# A minibinder for a DUF5615 family PIN-like protein

Target, a DUF5615 family PIN-like protein from Ignavibacteria bacterium: MSLLFDNNLSVKLVQLLSDCFPGSVHVIDIGMQNSNDLDIWKYAKDKDLTIVSKDKDFYHLSSALGSPPKLIWMIVGNCKIMDTVDIIRTNQEEIIDFILGGKDMLVLERSQI

Starting binder, 87 residues: QHLRVKQVNGLLPDMDVNDPEELEAHAKALYVRALREVYAEQGIELSYEELLAQITEEKLEEFKEILKNAKGESFEEMMAKGKKLLQ

A model of the two together, with the target as the first chain:
């Protein structure tokens, strides 16, 4: 199970989550930190990566094109890197089931209200 | 602090139809998806860029109306309406 973290998530997530999602990369790691979202989308499709992002532009691409690639859309607001790690790690089994399943998108939404 | 976890296809049902930018972005996504399905039924696969080139402002406004009138409709129901607009 390999994830692709977008610019709006820390590059440190790759190392911090290497125990549960080995082989994951950040857009910086593949030289795409300045690439548009559609090129990142096409790369993820070609490499069988699941995109993880807070960016609604990837949600619109998923709606328009469907999977592959699969998208994990994090609607979590301003949270610390370790909060992001905890969200992904705590939901590891749901993420794996999603990646192996038939749905296009997994939404992880934090409610503060 | 509660985390909601949902697996979905297509558009989220709680989109804000009163935000013009959000409405347009969602309408374009539904329009592109419907175009892709109509062409696929004919055995034709177009790129995202080629599908965007097919969009007309007149039809985009009709897709916006589908979203504005979607009162609990599923993604499949909205897609059926969208495909009808293209046929």
């Amino acid at each position: 199970m390999s994830l692709l973290f977008d610019n709006n998530l820390s590059v440190k997530l790759v190392q911090l989550l290497s125990d549960c999602f080995p082989g994951s990369v950040h857009v910086i790691d593949i030289g795409m930190q300045n690439s548009n979202d559609l090129d990142i989308w096409k790369y993820a499709k070609d490499k069988d990566l699941t995109i993880v992002s807070k960016d609604k532009d990837f949600y619109h691409l998923s709606s328009a094109l469907g999977s592959p690639p699969k998208l994990i859309w994090m609607i979590v607001g301003n949270c610390k890197i370790m909060d992001t790690v905890d969200i992904i790690r705590t939901n590891q089994e749901e993420i794996i089931d999603f990646i192996l399943g038939g749905k296009d998108m997994l939404v992880l939404e934090r409610s503060q209200i | 602090q509660h985390l909601r976890v949902k697996q979905v296809n297509g558009l989220l049902p709680d989109m804000d139809v009163n935000d013009p930018e959000e409405l347009e972005a969602h309408a374009k996504a539904l329009y592109v998806r419907a175009l892709r399905e109509v062409y696929a039924e004919q055995g034709i696969e177009l790129s995202y860029e080629e599908l965007l080139a097919q969009i007309t402002e007149e039809k985009l406004e009709e897709f916006k109306e589908i979203l504005k009138n979607a009162k609990g409709e599923s993604f499949e129901e909205m897609m059926a309406k969208g495909k009808k607009l293209l046929q």

The site combines a strand edge with a helical surface. The binder's N-terminal strand pairs with target residues D104 to S111, and the following loop passes over the target's Y59 and W73. The binder's first helix lies along target residues Y59 to L65, while its second reaches the target's L38 and K42.

Every structure and effect on binding described here is computed, not measured. Each variant is compared with the baseline, the best design up to that point.

## The strand and the first helix

Q1Y is predicted to be harmless. The binder's first residue trades packing on the target's Q112 for packing on R110, apparently an even exchange. The starting design remains the baseline.

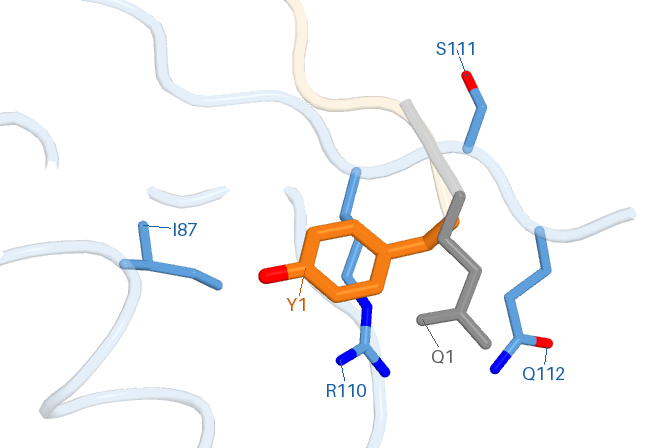
Q1Y near target R110 and Q112, with the old side chain gray, the new one orange and target residues blue. Throughout, dashed lines are the polar contacts of just the one model drawn; the text follows the consensus of the predictions, so the two can differ.

R33P brings a large predicted loss. In the first helix, R33 hydrogen-bonds to the backbone of target S62 and S63, packs on A64 and forms a salt bridge with D104. Proline cannot supply those polar contacts and tends to disrupt helices. The variant has no reliable modelled placement, so these causes cannot be separated.

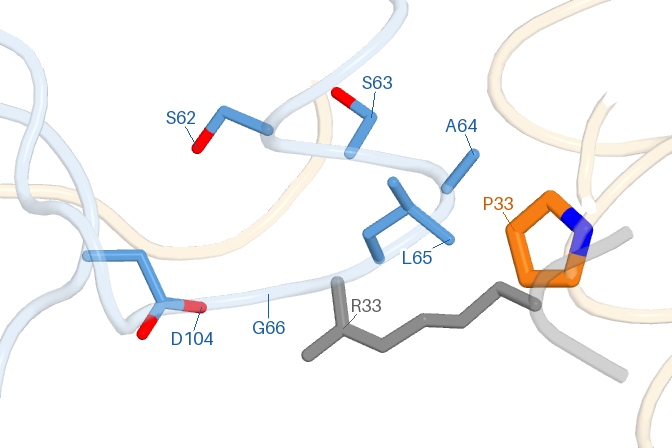
R33P beside target S62, S63, A64 and D104.

V8Y leaves the ranking about where it was. Side-chain packing moves from the target's M105 to V107, while the backbone hydrogen bonds to D104 and M105 persist. Strand pairing runs through the main chain, which may explain the tolerance.

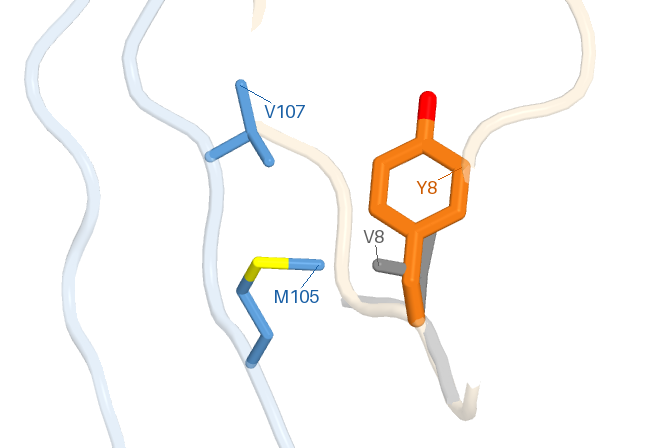
V8Y with target M105 and V107.

A29R is predicted to bind worse. Alanine sits against the target's S63 and A64, whereas arginine lies on H60 and A64. The binder's A25 loses its packing on target H60, and the loop's contacts rearrange, suggesting that the long side chain disturbs a close fit.

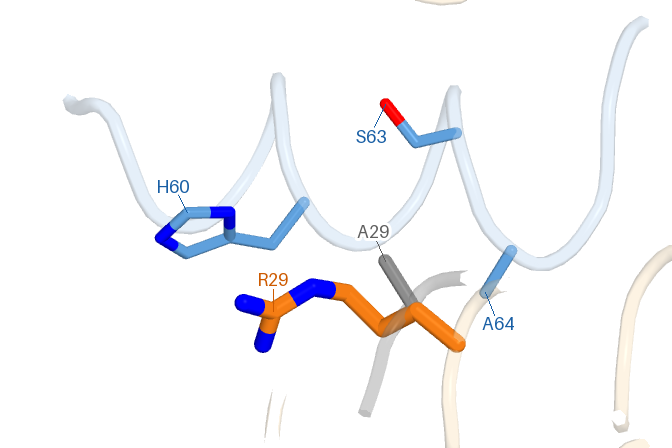
A29R with target H60, S63 and A64.

Q1F makes little predicted difference. The ring leaves the target's Q112 for I87 and R110, but even this hydrophobic contact earns no clear advantage at the chain's tip. The baseline is still the starting design.

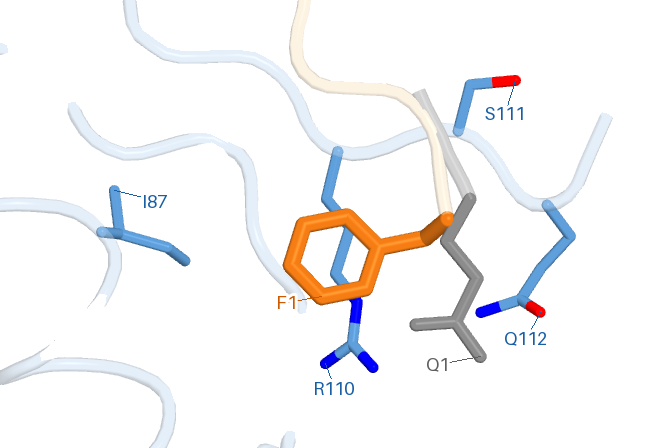
Q1F near target I87, R110 and Q112.

## The second helix and the strand's charged face

Y48L ranks far lower. The tyrosine, in the second helix, covers a hydrophobic patch formed by target L38, L61 and L65. With leucine, the model cannot place the binder confidently. Hydrophobicity alone seems insufficient, and the ring's breadth and reach may be needed.

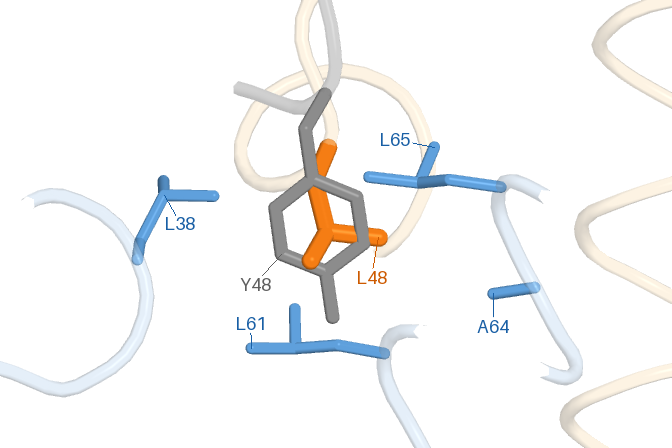
Y48L facing target L38, L61 and L65.

K6R gives a predicted gain and becomes the baseline. The backbone hydrogen bond to target V107 stays, while side-chain packing on V107 gives way to a salt bridge with E109. The binder's R4 also now packs on that glutamate. Arginine's longer reach and broad charged group plausibly suit this acidic spot.

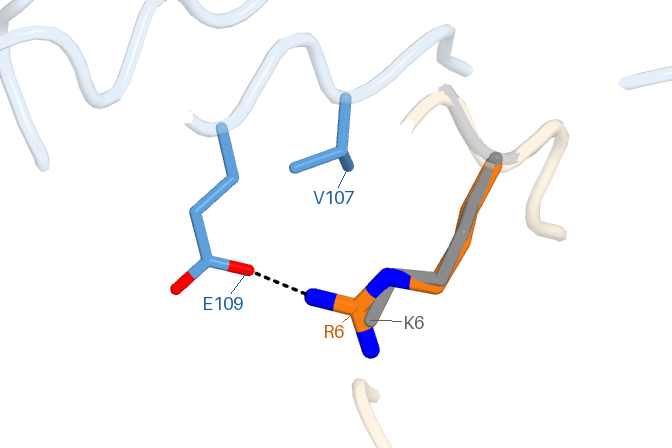
K6R with target V107 and E109.

R4L ranks about level with the new baseline and is not kept. Leucine gives up the packing and salt bridge with target E109 but preserves the backbone hydrogen bond. The charge at position 4 therefore looks dispensable, at least with R6 nearby.

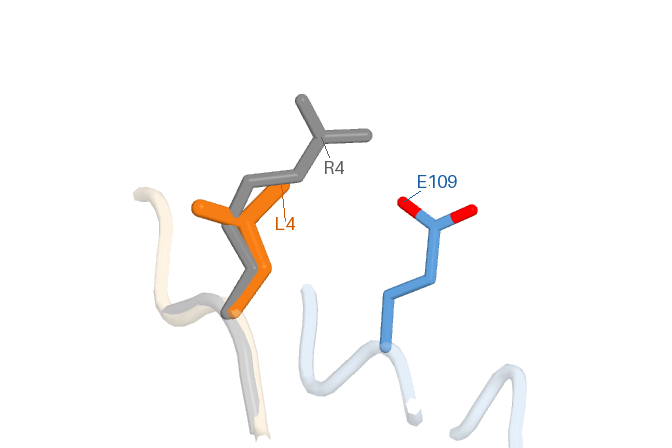
R4L beside target E109.

## The first helix, the strand and the loop

A29K is predicted to be very harmful. Lysine keeps the contacts with target S63 and A64 and adds packing and a hydrogen bond to H60. However, the binder's A25 and H26 both stop packing on that histidine, and H26 also loses its packing on target Y59. As with arginine, a long side chain seems to gain contacts at its neighbours' expense.

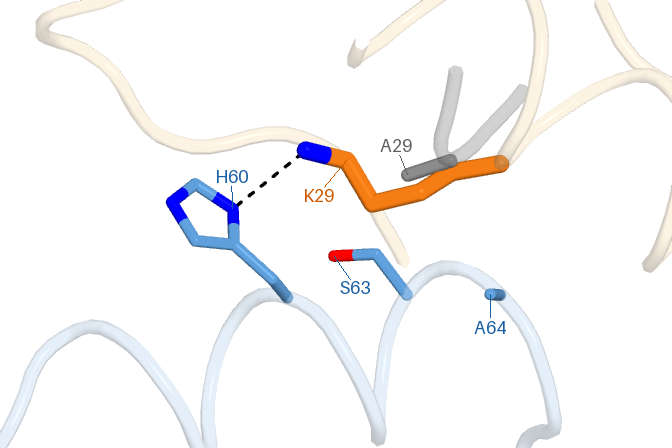
A29K with target H60, S63 and A64.

V5A has no clear predicted effect. Alanine still touches the target's E94 but no longer reaches L108, and the binder's L3 and Q7 lose some packing on target leucines. These contacts seem to contribute little, and valine stays.

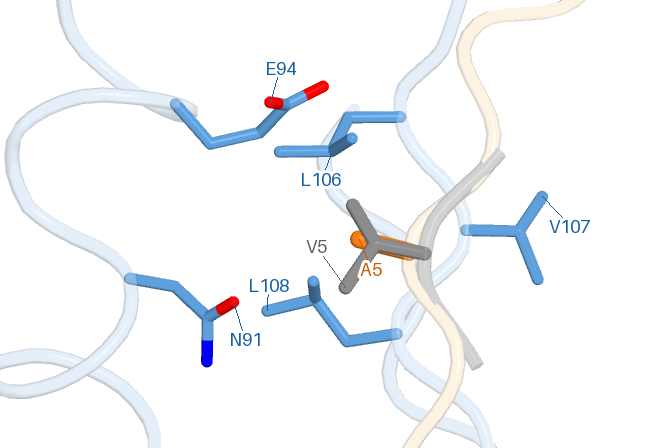
V5A near target E94, L106 and L108.

For G10L, the prediction is a large loss. The glycine's backbone hydrogen bond to target S63 is replaced by leucine packing, and the binder's L11 takes over from L12 in contacting target Y59. Glycine allows backbone angles that other residues resist, so the loop may need it to follow this surface.

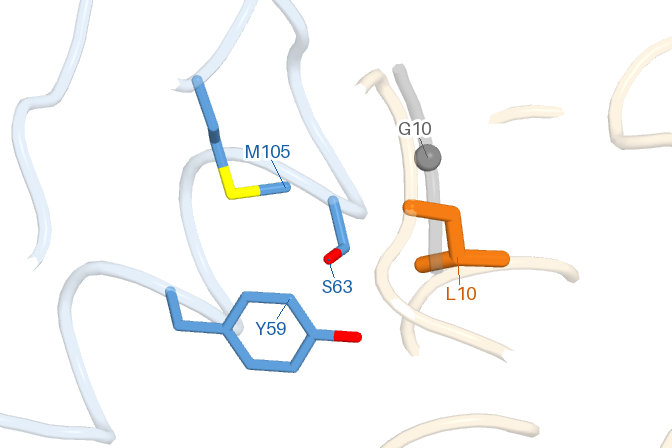
G10L with target Y59, S63 and M105.

R6L is predicted to bind about as well as the baseline. It removes the salt bridge to target E109 and retains the backbone bond to V107. That bridge alone is thus unlikely to explain the gain from K6R, and the contacts do not show why leucine keeps pace. R6 is carried forward.

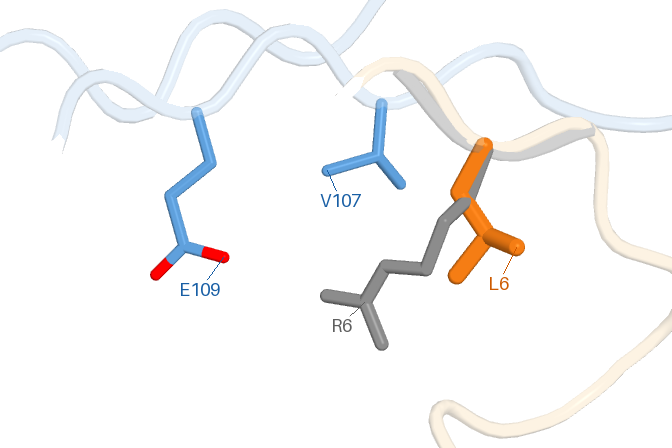
R6L with target V107 and E109.

## The helical contacts and the start of the strand

Y48Q ranks much lower. Of the target's leucine patch, glutamine reaches only L65. The binder's L52 picks up contacts with target L38 and L65, evidently without compensating, and the loop loses hydrogen bonds to target S63 and Y59. Together with Y48L, this suggests that the patch needs a large aromatic cover.

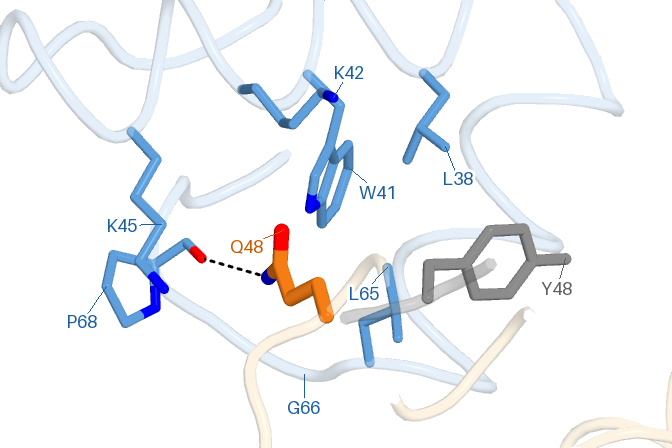
Y48Q near target L38, W41, K42 and L65.

H2N is neutral in the prediction and is not adopted. Both residues make the same backbone hydrogen bond to target S111, an interaction that needs no particular side chain.

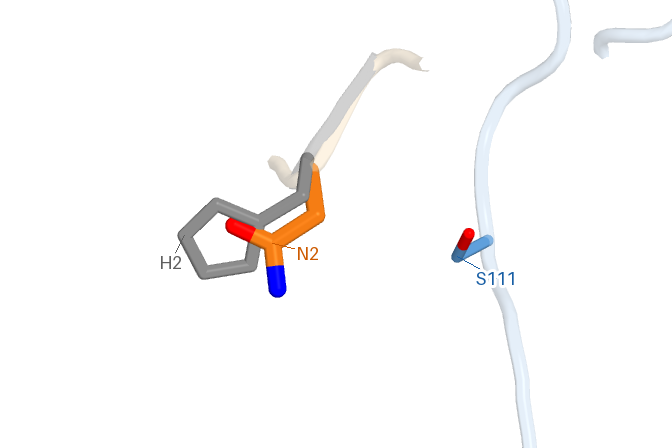
H2N beside target S111.

With A25I comes a predicted loss. Isoleucine packs on the target's H60 as alanine does, but the binder's H26 loses its packing there, and contacts shift along the strand. The bulkier, branched side chain probably keeps the helix from settling as closely.

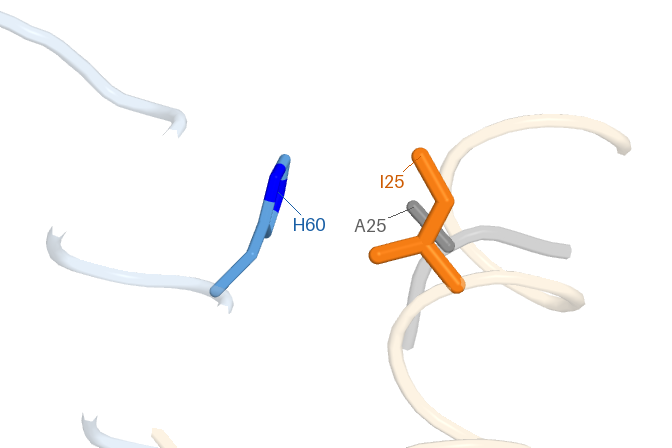
A25I beside target H60.

A29T is predicted to be helpful, and the baseline becomes K6R/A29T. Threonine retains the contacts with target S63 and A64 while adding packing and a hydrogen bond to H60. The loop gains packing, binder L11 on target Y59 and S63 and binder L12 on target V107, although R33 loses its salt bridge to target D104.

Lysine also bonds to H60, so that bond cannot be the whole explanation. The likely difference is size: threonine reaches the histidine without displacing the binder's A25 or H26.

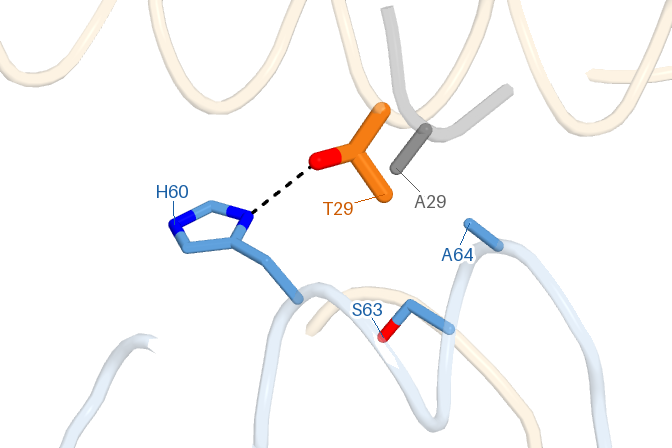
A29T with target H60, S63 and A64.

## The loop and the adjoining strand

G10W is predicted to bind worse. Like leucine, tryptophan packs on target S63 in place of glycine's backbone hydrogen bond. The binder's L11 shifts its contacts, and Q7 and V8 lose packing on the target strand. Both replacements point to a loop shape that depends on glycine.

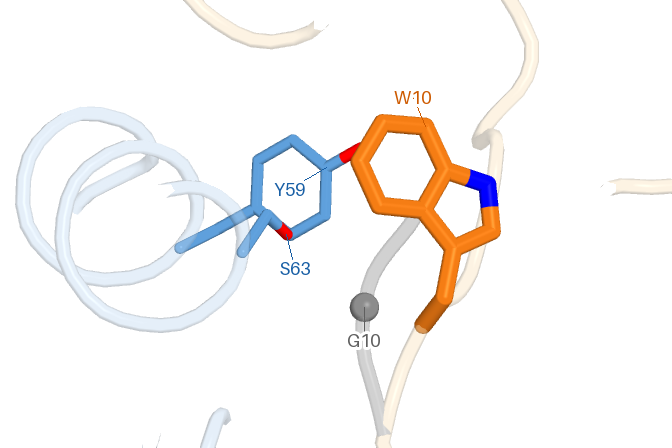
G10W with target Y59 and S63.

V5A, now on the K6R/A29T baseline, is again predicted to be harmless. Packing on target L108 disappears as before, and a salt bridge appears elsewhere, between binder E22 and target K56. With no net advantage, valine is retained.

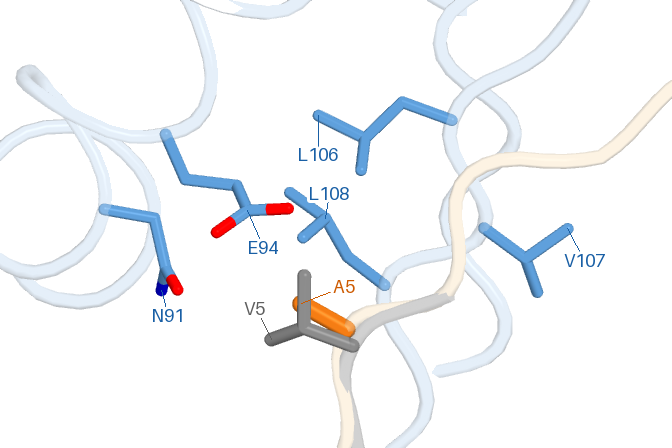
V5A with target E94, L106 and L108.

L11V ranks lower. Leucine packs on target Y59 and S63 and bonds to S63 through its backbone, while valine makes both kinds of contact with Y59 only. The binder's G10 and L12 lose their backbone hydrogen bonds, and P13 moves against target Y59 and W73. Branching close to the backbone may push the loop into a less favorable path.

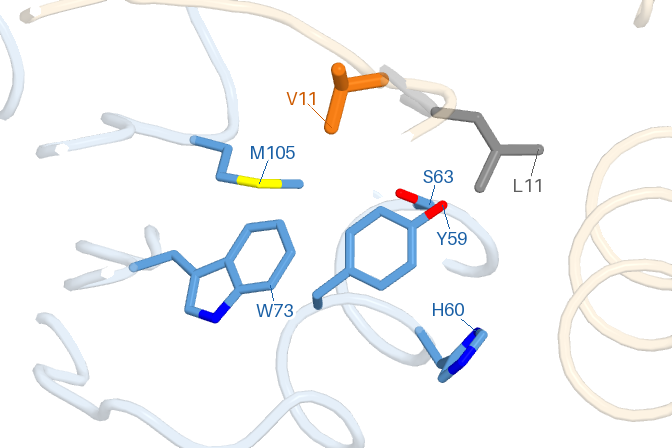
L11V near target Y59, S63 and W73.

## The interface as a whole

The best design is K6R/A29T. It is predicted to bind far better than the starting design, and its interface is modelled with confidence.

Final sequence: QHLRVRQVNGLLPDMDVNDPEELEAHAKTLYVRALREVYAEQGIELSYEELLAQITEEKLEEFKEILKNAKGESFEEMMAKGKKLLQ

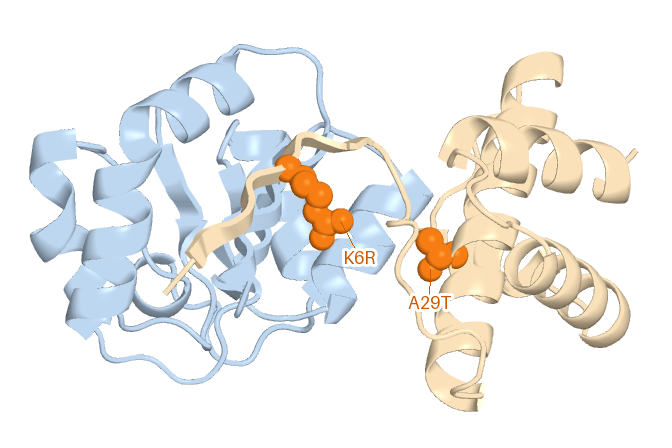
The final complex, with the target pale blue, the binder pale orange and the side chains changed by K6R/A29T as orange spheres.

The predictions favor a binder strand that pairs with target residues D104 to S111 through its backbone. The side chains tried at binder positions 1, 2, 4, 5 and 8 matter little. At position 6, beside target E109, arginine is preferred to lysine, though leucine does about as well as arginine.

The loop and helices are more selective. In the loop, the predictions favor glycine at 10 and leucine at 11, maintaining backbone bonds to target S63 and Y59. Facing target H60, they favor a small residue at 25 and a compact polar one, threonine, at 29. They also favor keeping R33 against the target backbone near S63, and the aromatic Y48 over target L38, L61 and L65. The changes to avoid are bulk at 10 or 25, valine at 11, long basic side chains at 29, proline at 33 and smaller, nonaromatic residues at 48.